Mutating a nanobody against a DUF4160 domain-containing protein

The target is a DUF4160 domain-containing protein from Hyphomicrobiales: MLKTGKRDADADASVLEGYRFFFYSADGLEPAHIHVVKDGKEAKLWLNDVSVAVNLGYNARELGEIIRKTREHRGAFMEAWNGYFGN

The starting nanobody, numbered sequentially along its chain, is: EVQLVESGGGLVQPGGSLRLSCTASGMDITKHTVGWYRQAPGNQRELAATIDSRGNLKYADSVKGRFTISRDKNTVYLQMNSLKPEDTAVYYCHLEEELMPGLWLIYWGQGTQVTVSS

Predicted complex (target, then binder):
């Protein structure tokens, strides 16, 4: 097994590539969505159709990358959202 | 439902001290990154101090040597000494719970006002 242990390193290698994905605990009454930050930039994407709700600082290439990553992991993100908020 | 409840803010003279507390009901915060952010009027919210699940500490440069973060199972504390007018801000308790690799759940407290003024 080549993988060595740290969760931040795992996240960077497999999910994030420097992006942090997160929910806010207070947002459960909104439609399912995800926040993405890197280097002081932030975006909000709706999980149902992976559309951009808010973009604060990402250029088109970065946003395209974020959309692709979100689509790739959409199922897992939706499961996490529904698991926490009871949807 | 986990909630972060802050206390300990108030008005204090320059050079004084305050101790902030944030209690997380129903959660063992030692398993997570937890700490304090602050927001002065007209500024963006900024990190003041955090402690992660391994006990690693981070402090903003502007508070090093004056602020000390600590915790027990369900409460995180910020001891603020040698307070200055520039420390005036709303201080927010912050907790990051990792739900899966690369995905976090972020909790914010309601904020507690700290005002340092003569």
């Amino acid at each position: 097994m080549l993988k060595t242990g740290k969760r931040d390193a795992d996240a960077d290698a497999s999910v994030l590539e420097g992006y942090r994905f997160f929910f806010y605990s207070a947002d459960g009454l909104e439609p399912a969505h995800i926040h993405v930050v890197k280097d002081g930039k932030e975006a909000k994407l709706w999980l149902n159709d992976v559309s951009v709700a808010v973009n604060l600082g990402y250029n088109a290439r970065e946003l395209g990358e974020i959309i692709r990553k979100t689509r790739e992991h959409r199922g897992a993100f939706m499961e996490a959202w529904n698991g926490y908020f009871g949807n | 439902e986990v909630q972060l409840v802050e206390s300990g803010g108030g008005l204090v003279q320059p050079g004084g001290s305050l101790r902030l507390s944030c209690t997380a009901s129903g959660m063992d915060i030692t398993k997570h990154t937890v700490g304090w952010y602050r927001q002065a009027p007209g500024n963006q919210r900024e990190l003041a101090a955090t402690i992660d699940s391994r006990g690693n500490l981070k402090y903003a440069d502007s508070v090093k040597g004056r602020f000390t973060i600590s915790r027990d199972k369900n409460t995180v504390y910020l001891q603020m000494n040698s307070l200055k007018p520039e420390d005036t801000a709303v201080y927010y308790c912050h907790l990051e719970e990792e739900l899966m690799p690369g995905l976090w759940l972020i909790y914010w407290g309601q904020g507690t006002q700290v005002t340092v003024s003569s």

Nothing here is measured in the lab: structures and outcomes alike are computed predictions.

Trial 1 makes M100E in the binder's CDR3 loop, where the methionine rests against A76 on a target helix. Relative to the starting design, our reference, the mutation weakens the predicted association. The glutamate only grazes the target's L2 and A76, probably because a charged carboxylate is a poor partner for the alanine's methyl group. M100 stays.

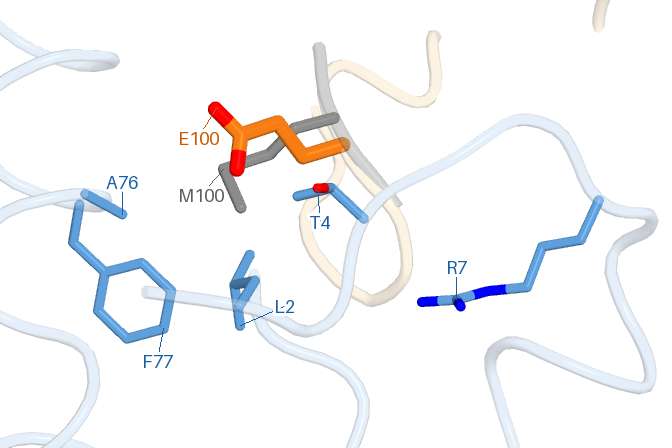
M100E near target L2, R7, A76 and F77, with the old side chain gray, the new one orange and target residues blue. Dashes in these pictures mark polar contacts in a single prediction; the text counts only contacts that most of the models share.

Trial 2 is L105F, at a leucine that lies against the target's F23, Y24, S25 and Y84. This seems to hurt predicted binding badly. The binder can no longer be placed with confidence, so there are no new contacts to interpret. Aromatic neighbours might look inviting for a phenylalanine, but a broad, rigid ring may not fit where leucine does. The reference is unchanged.

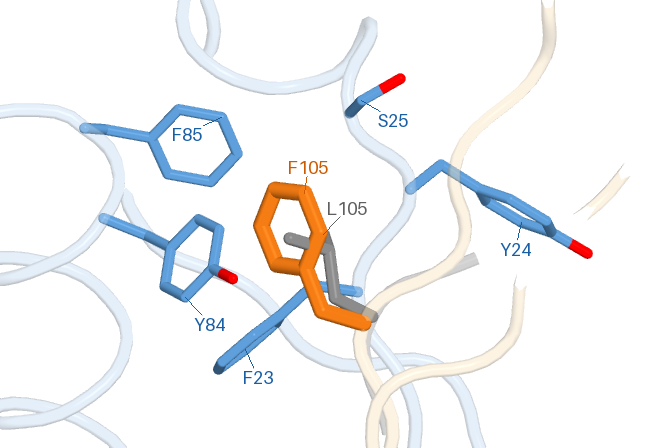
L105F with target F23, Y24, S25, Y84 and F85.

Trial 3 combines G102Y/Y107T. The glycine makes a main-chain hydrogen bond with target F21, while the tyrosine leans on target S25 and hydrogen-bonds to Y84. Predicted affinity turns out higher, and the double mutant becomes the reference. Y102 keeps the main-chain bond, lies against target H73 and F77, and hydrogen-bonds to the histidine. T107 both touches S25 and hydrogen-bonds to it, although binder L105 loses contact with target Y24. Either mutation could explain the gain, and this trial cannot separate them.

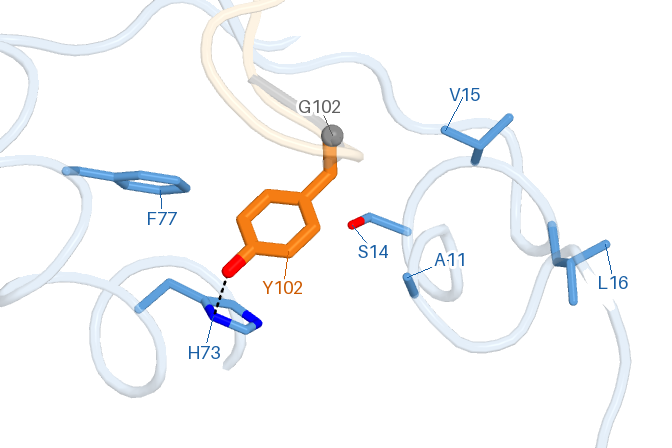
G102Y with target S14, L16, H73 and F77.

Trial 4 tests L99V/I106D. The leucine touches target F23; the isoleucine sits against target F22 and Y24 and pairs its backbone with F23 and S25. For this binder, the combination is roughly neutral for modelled binding. V99 hardly reaches F23, whereas D106 keeps the isoleucine's contacts and adds a salt bridge to target R20. Binder E96, M100 and W104 pick up some packing, but Y102 loses its hydrogen bonds and its contact with target F77. Gains and losses may simply cancel, and neither mutation is kept.

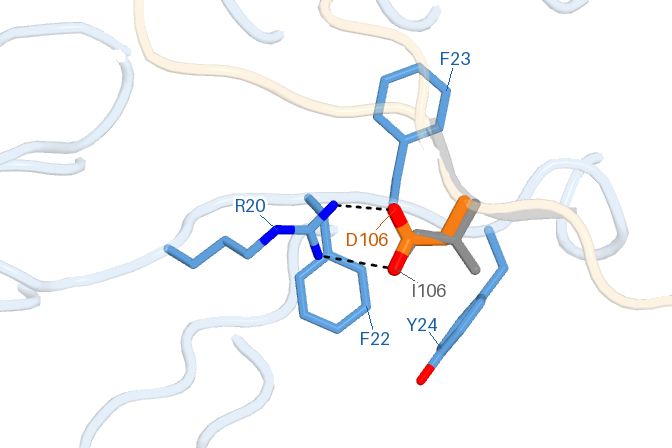
I106D with target R20, F22, F23 and Y24.

Trial 5 is the reversion Y102G, removing the ring that lies against target H73 and F77. We'd expect this variant to bind about as well as the reference. The pose shifts, but the glycine still makes the main-chain bond to target F21. Since this variant differs from the start only by Y107T, the threonine probably supplied much of the earlier gain, perhaps because its short side chain puts a hydroxyl beside target S25. The reference retains Y102.

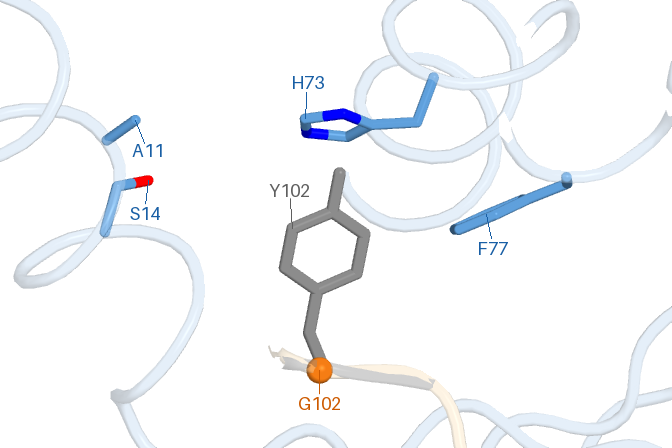
Y102G with target A11, S14, H73 and F77.

Trial 6 makes L103M, at a leucine nestled in a hydrophobic cluster of target F21, F22, F23, I34 and F77. In predicted binding, the variant is on par with the reference. Methionine covers much the same surface, exchanging F22 for A80, while the salt bridge from binder E96 to target R20 drops out. The cluster apparently accepts another greasy side chain of similar size, but the mutation is not carried forward.

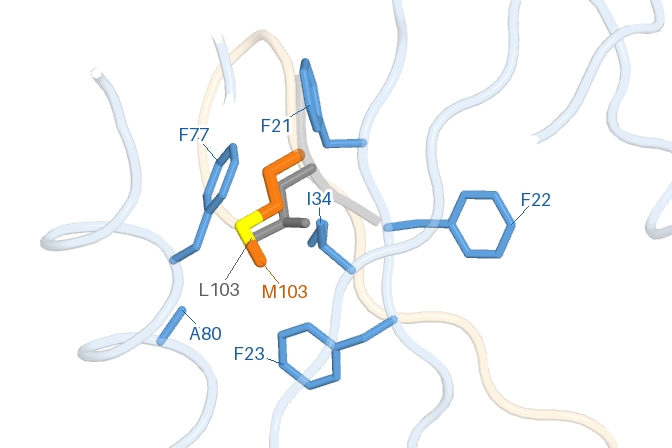
L103M with target F21, F22, F23, I34, F77 and A80.

Trial 7 is P101V/L103A. The proline has no consistent contact with the target, and the leucine occupies the hydrophobic cluster. Compared with the reference, the pair greatly weakens the computed association. V101 touches target R7, and binder M100 and I106 gain contacts, but A103 reaches only F21 and F77 of the cluster. An underfilled hydrophobic site is the likeliest explanation, though replacing proline could also loosen the loop. Both mutations are dropped.

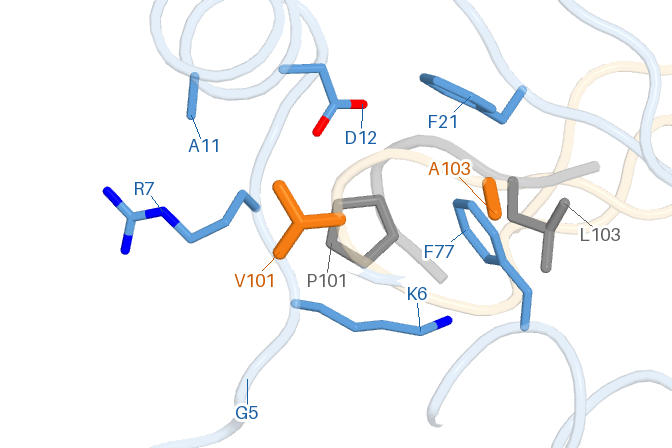
P101V/L103A with target R7, D12, F21 and F77.

Trial 8 introduces Y102N/L103K, replacing both the tyrosine beside target H73 and F77 and the leucine in the cluster. Binding appears to suffer severely in the prediction, and no reliable arrangement of the complex emerges. The lysine is the stronger suspect, since position 102 has already tolerated losing its side chain and burying a charge among nonpolar residues is costly. The asparagine's share remains unknown, and the reference stands.

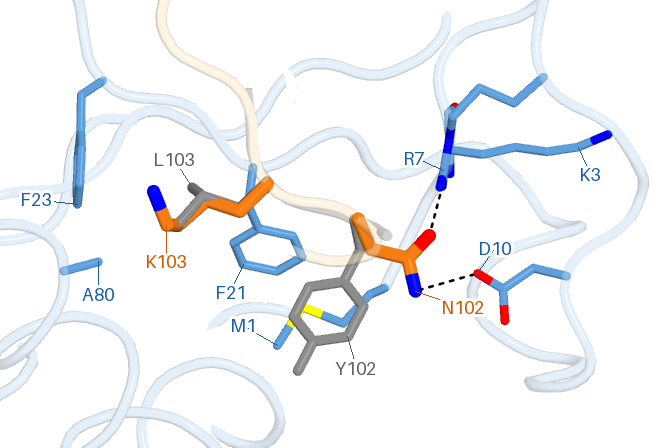
Y102N/L103K with target R7, D10, F21, F23 and A80.

Trial 9 tries P101M/T107S, changing the proline that lacks a steady partner and the threonine that touches and hydrogen-bonds to target S25. Computed affinity comes out essentially unchanged. M101 just brushes target D12, and S107 keeps the hydrogen bond without the packing. Elsewhere, binder V2 gains a backbone hydrogen bond to target Y84, and L105 regains target Y24. This is consistent with the hydroxyl mattering more than the methyl at 107. Neither mutation is adopted.

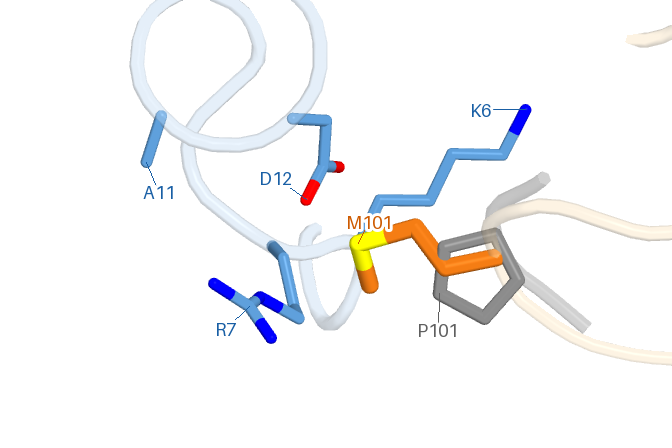
P101M with target K6, R7, A11 and D12.

Trial 10 makes L105R, where the reference's leucine contacts target F23, S25 and Y84. The mutation helps predicted binding and gives us a new reference. Arginine meets the same residues, and the binder's N-terminus now engages Y84, through packing by E1 and a backbone hydrogen bond from V2. Binder L103 meanwhile loses target F22. Arginine's flexible aliphatic stem can plausibly stand in for leucine where a rigid phenylalanine could not. It forms no salt bridge, however, and its own contacts do not explain the improvement.

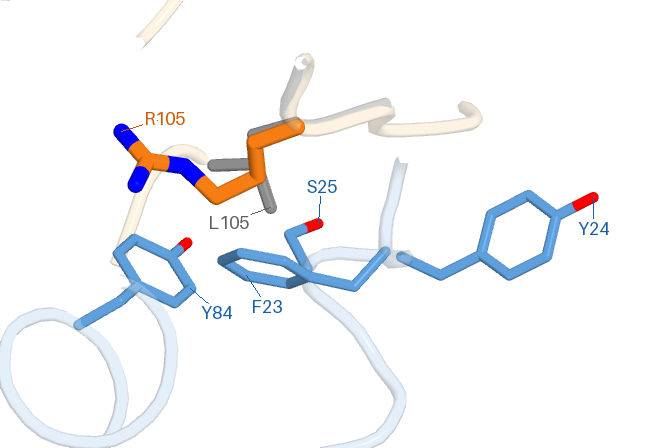
L105R with target F23, Y24, S25 and Y84.

Trial 11 is W104Y. The tryptophan lies against target R20 while its backbone pairs with target F21 and F23. The variant is predicted to bind much as the reference does. Tyrosine preserves all of those interactions, though binder E1 slips away from target Y84. Either aromatic face can presumably support the arginine, and the main-chain bonds need no particular ring. W104 remains.

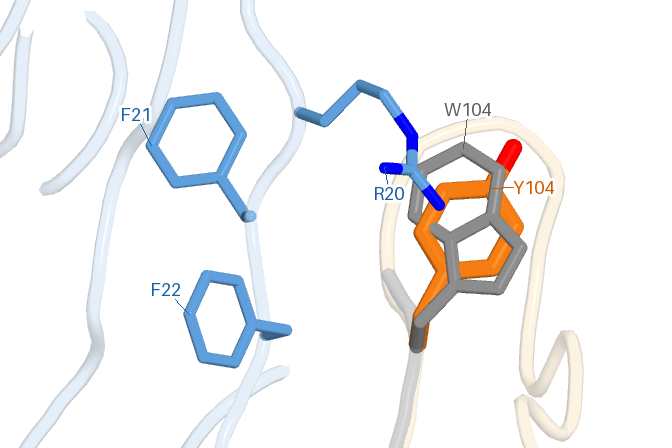
W104Y with target R20, F21 and F22.

Trial 12 combines R105E/T107A. The arginine rests on target F23, S25 and Y84, and the threonine offers its hydroxyl to S25. Against the reference, the modelled association is much weaker. Yet E105 keeps the packing and adds hydrogen bonds to S25 and Y84, while A107 is left with only a glancing contact to S25. Losing the hydroxyl may be costly, as may stripping water from a carboxylate next to F23, but the two effects cannot be separated. Extra hydrogen bonds evidently guarantee nothing, and the pair is discarded.

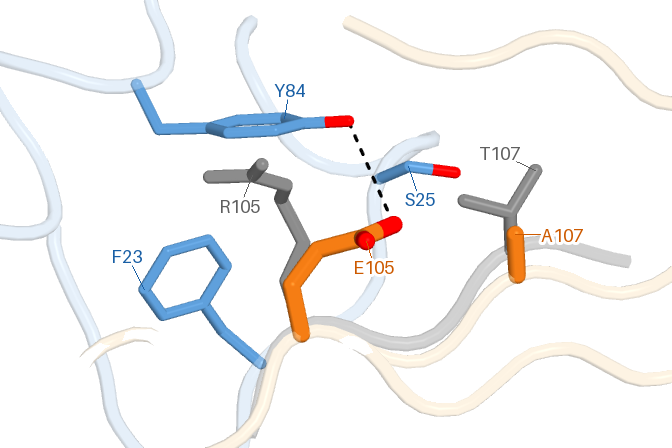
R105E/T107A with target F23, S25 and Y84.

Trial 13 makes I106A, at the isoleucine that spans the rings of target F22 and Y24. The prediction suggests that this hurts binding. Alanine retains the backbone pairing with target F23 and S25 and still touches Y24, but it loses F22, and the binder's N-terminus lets go of target Y84. The position seems to need enough side chain to reach F22, as even the aspartate in trial 4 did. I106 is retained.

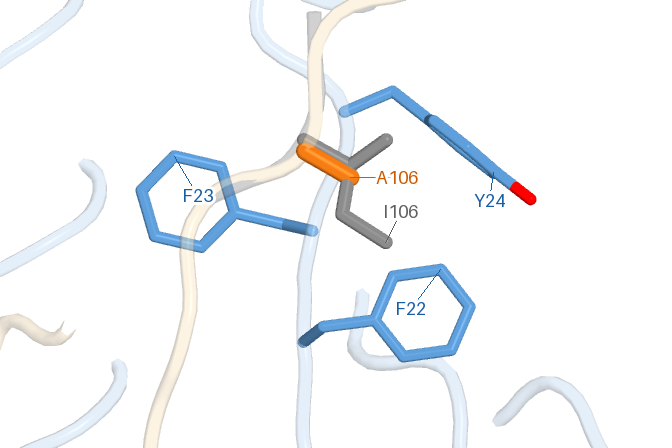
I106A with target F22, F23 and Y24.

Trial 14 tests L99S/I106V, altering the leucine on target F23 and the same isoleucine on F22 and Y24. Predicted affinity proves far lower. V106 keeps the isoleucine's partners, but S99 leaves F23 and only skims target A80. Binder Y102 loses its hydrogen bond to target H73 and trades F77 for D12, V2 loses its bond to target Y84, and L103 regains target F22. A small polar residue at 99 may leave F23 poorly covered, though looser packing by the valine could contribute. Neither mutation survives.

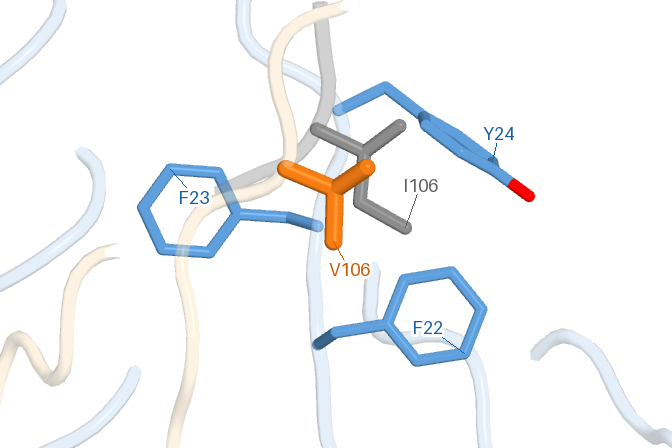
I106V with target F22, F23 and Y24.

Trial 15 is Y102T/L103F. In the current reference, the tyrosine lies against target L16, H73 and F77, and the leucine against target F21, F23 and F77. Together the mutations help computed binding, and this variant becomes the reference. The pose shifts, with T102 keeping only the main-chain bond to F21 and F103 contacting target F21, F22, F23, I34, F77 and A80. The larger ring probably fills the cluster more completely, although the threonine's contribution is not isolated here.

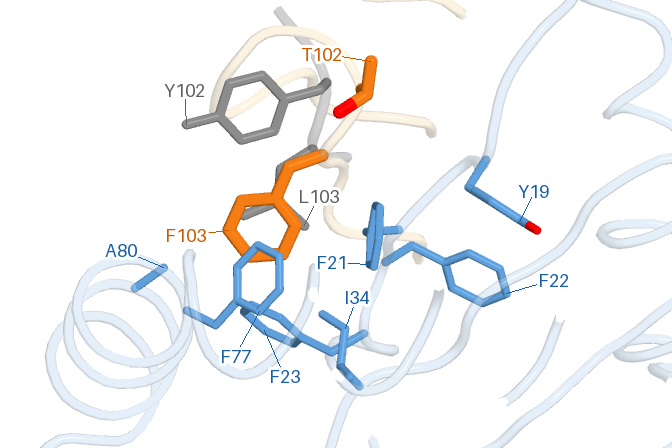
Y102T/L103F with target F21, F22, F23, I34, F77 and A80, the old binder laid onto the new pose.

Trial 16 makes F103L, returning the residue in the cluster to leucine while leaving T102 in place. We'd expect weaker binding than the reference's. Leucine still meets target F21, F23, I34 and F77 but misses F22 and A80. This single reversion shows that the phenylalanine itself contributes in this background, most likely through fuller hydrophobic packing. F103 stays.

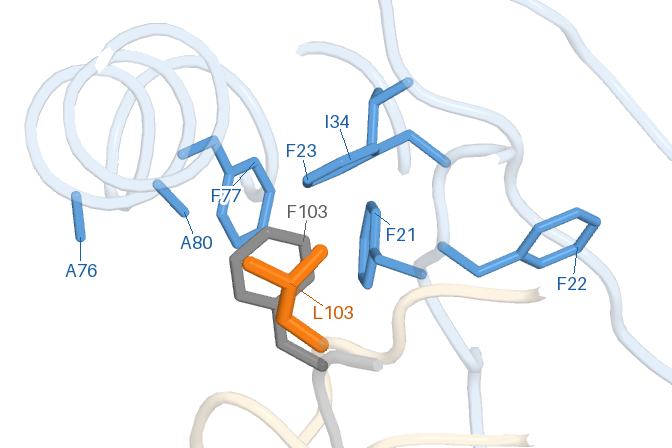
F103L with target F21, F22, F23, I34, F77 and A80.

The best design overall comes from trial 15. It carries G102T/L103F/L105R/Y107T relative to the start, is predicted to bind far better, and has a confidently modelled interface.

Its sequence is: EVQLVESGGGLVQPGGSLRLSCTASGMDITKHTVGWYRQAPGNQRELAATIDSRGNLKYADSVKGRFTISRDKNTVYLQMNSLKPEDTAVYYCHLEEELMPTFWRITWGQGTQVTVSS

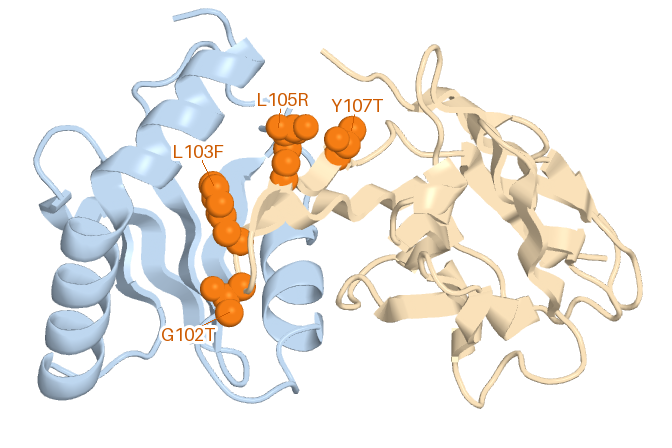
The whole final complex, with the target pale blue, the binder pale orange and the side chains that differ from the start as orange spheres.

What the predictions favor against this target is a CDR3 that runs alongside the target's strand, with binder positions 102, 104 and 106 pairing their backbones with target F21, F23 and S25. Position 103 does best with a large hydrophobic side chain: phenylalanine beats leucine, and methionine is about equal to leucine. Position 105 prefers arginine to leucine, 106 suits a side chain such as isoleucine that reaches both target F22 and Y24, and 107 seems to want a small hydroxyl-bearing residue beside target S25. Tryptophan or tyrosine serves at 104 against target R20, while 102 accommodates glycine, tyrosine or threonine.

Around that core, the best model keeps hydrophobic L99 and M100 against target F23 and A76, and E96 in a salt bridge with target R20. Binder Y37, R45, H94 and W108 meet the target's G5 to D10 stretch, and V2 bonds to target Y84, though no trial mutates these residues or E96.

The predictions argue against glutamate at 100, phenylalanine at 105 and alanine at 106. With less certainty, because they appear only in double mutants, they also disfavor alanine or lysine at 103, serine at 99, and glutamate at 105 combined with loss of the hydroxyl at 107.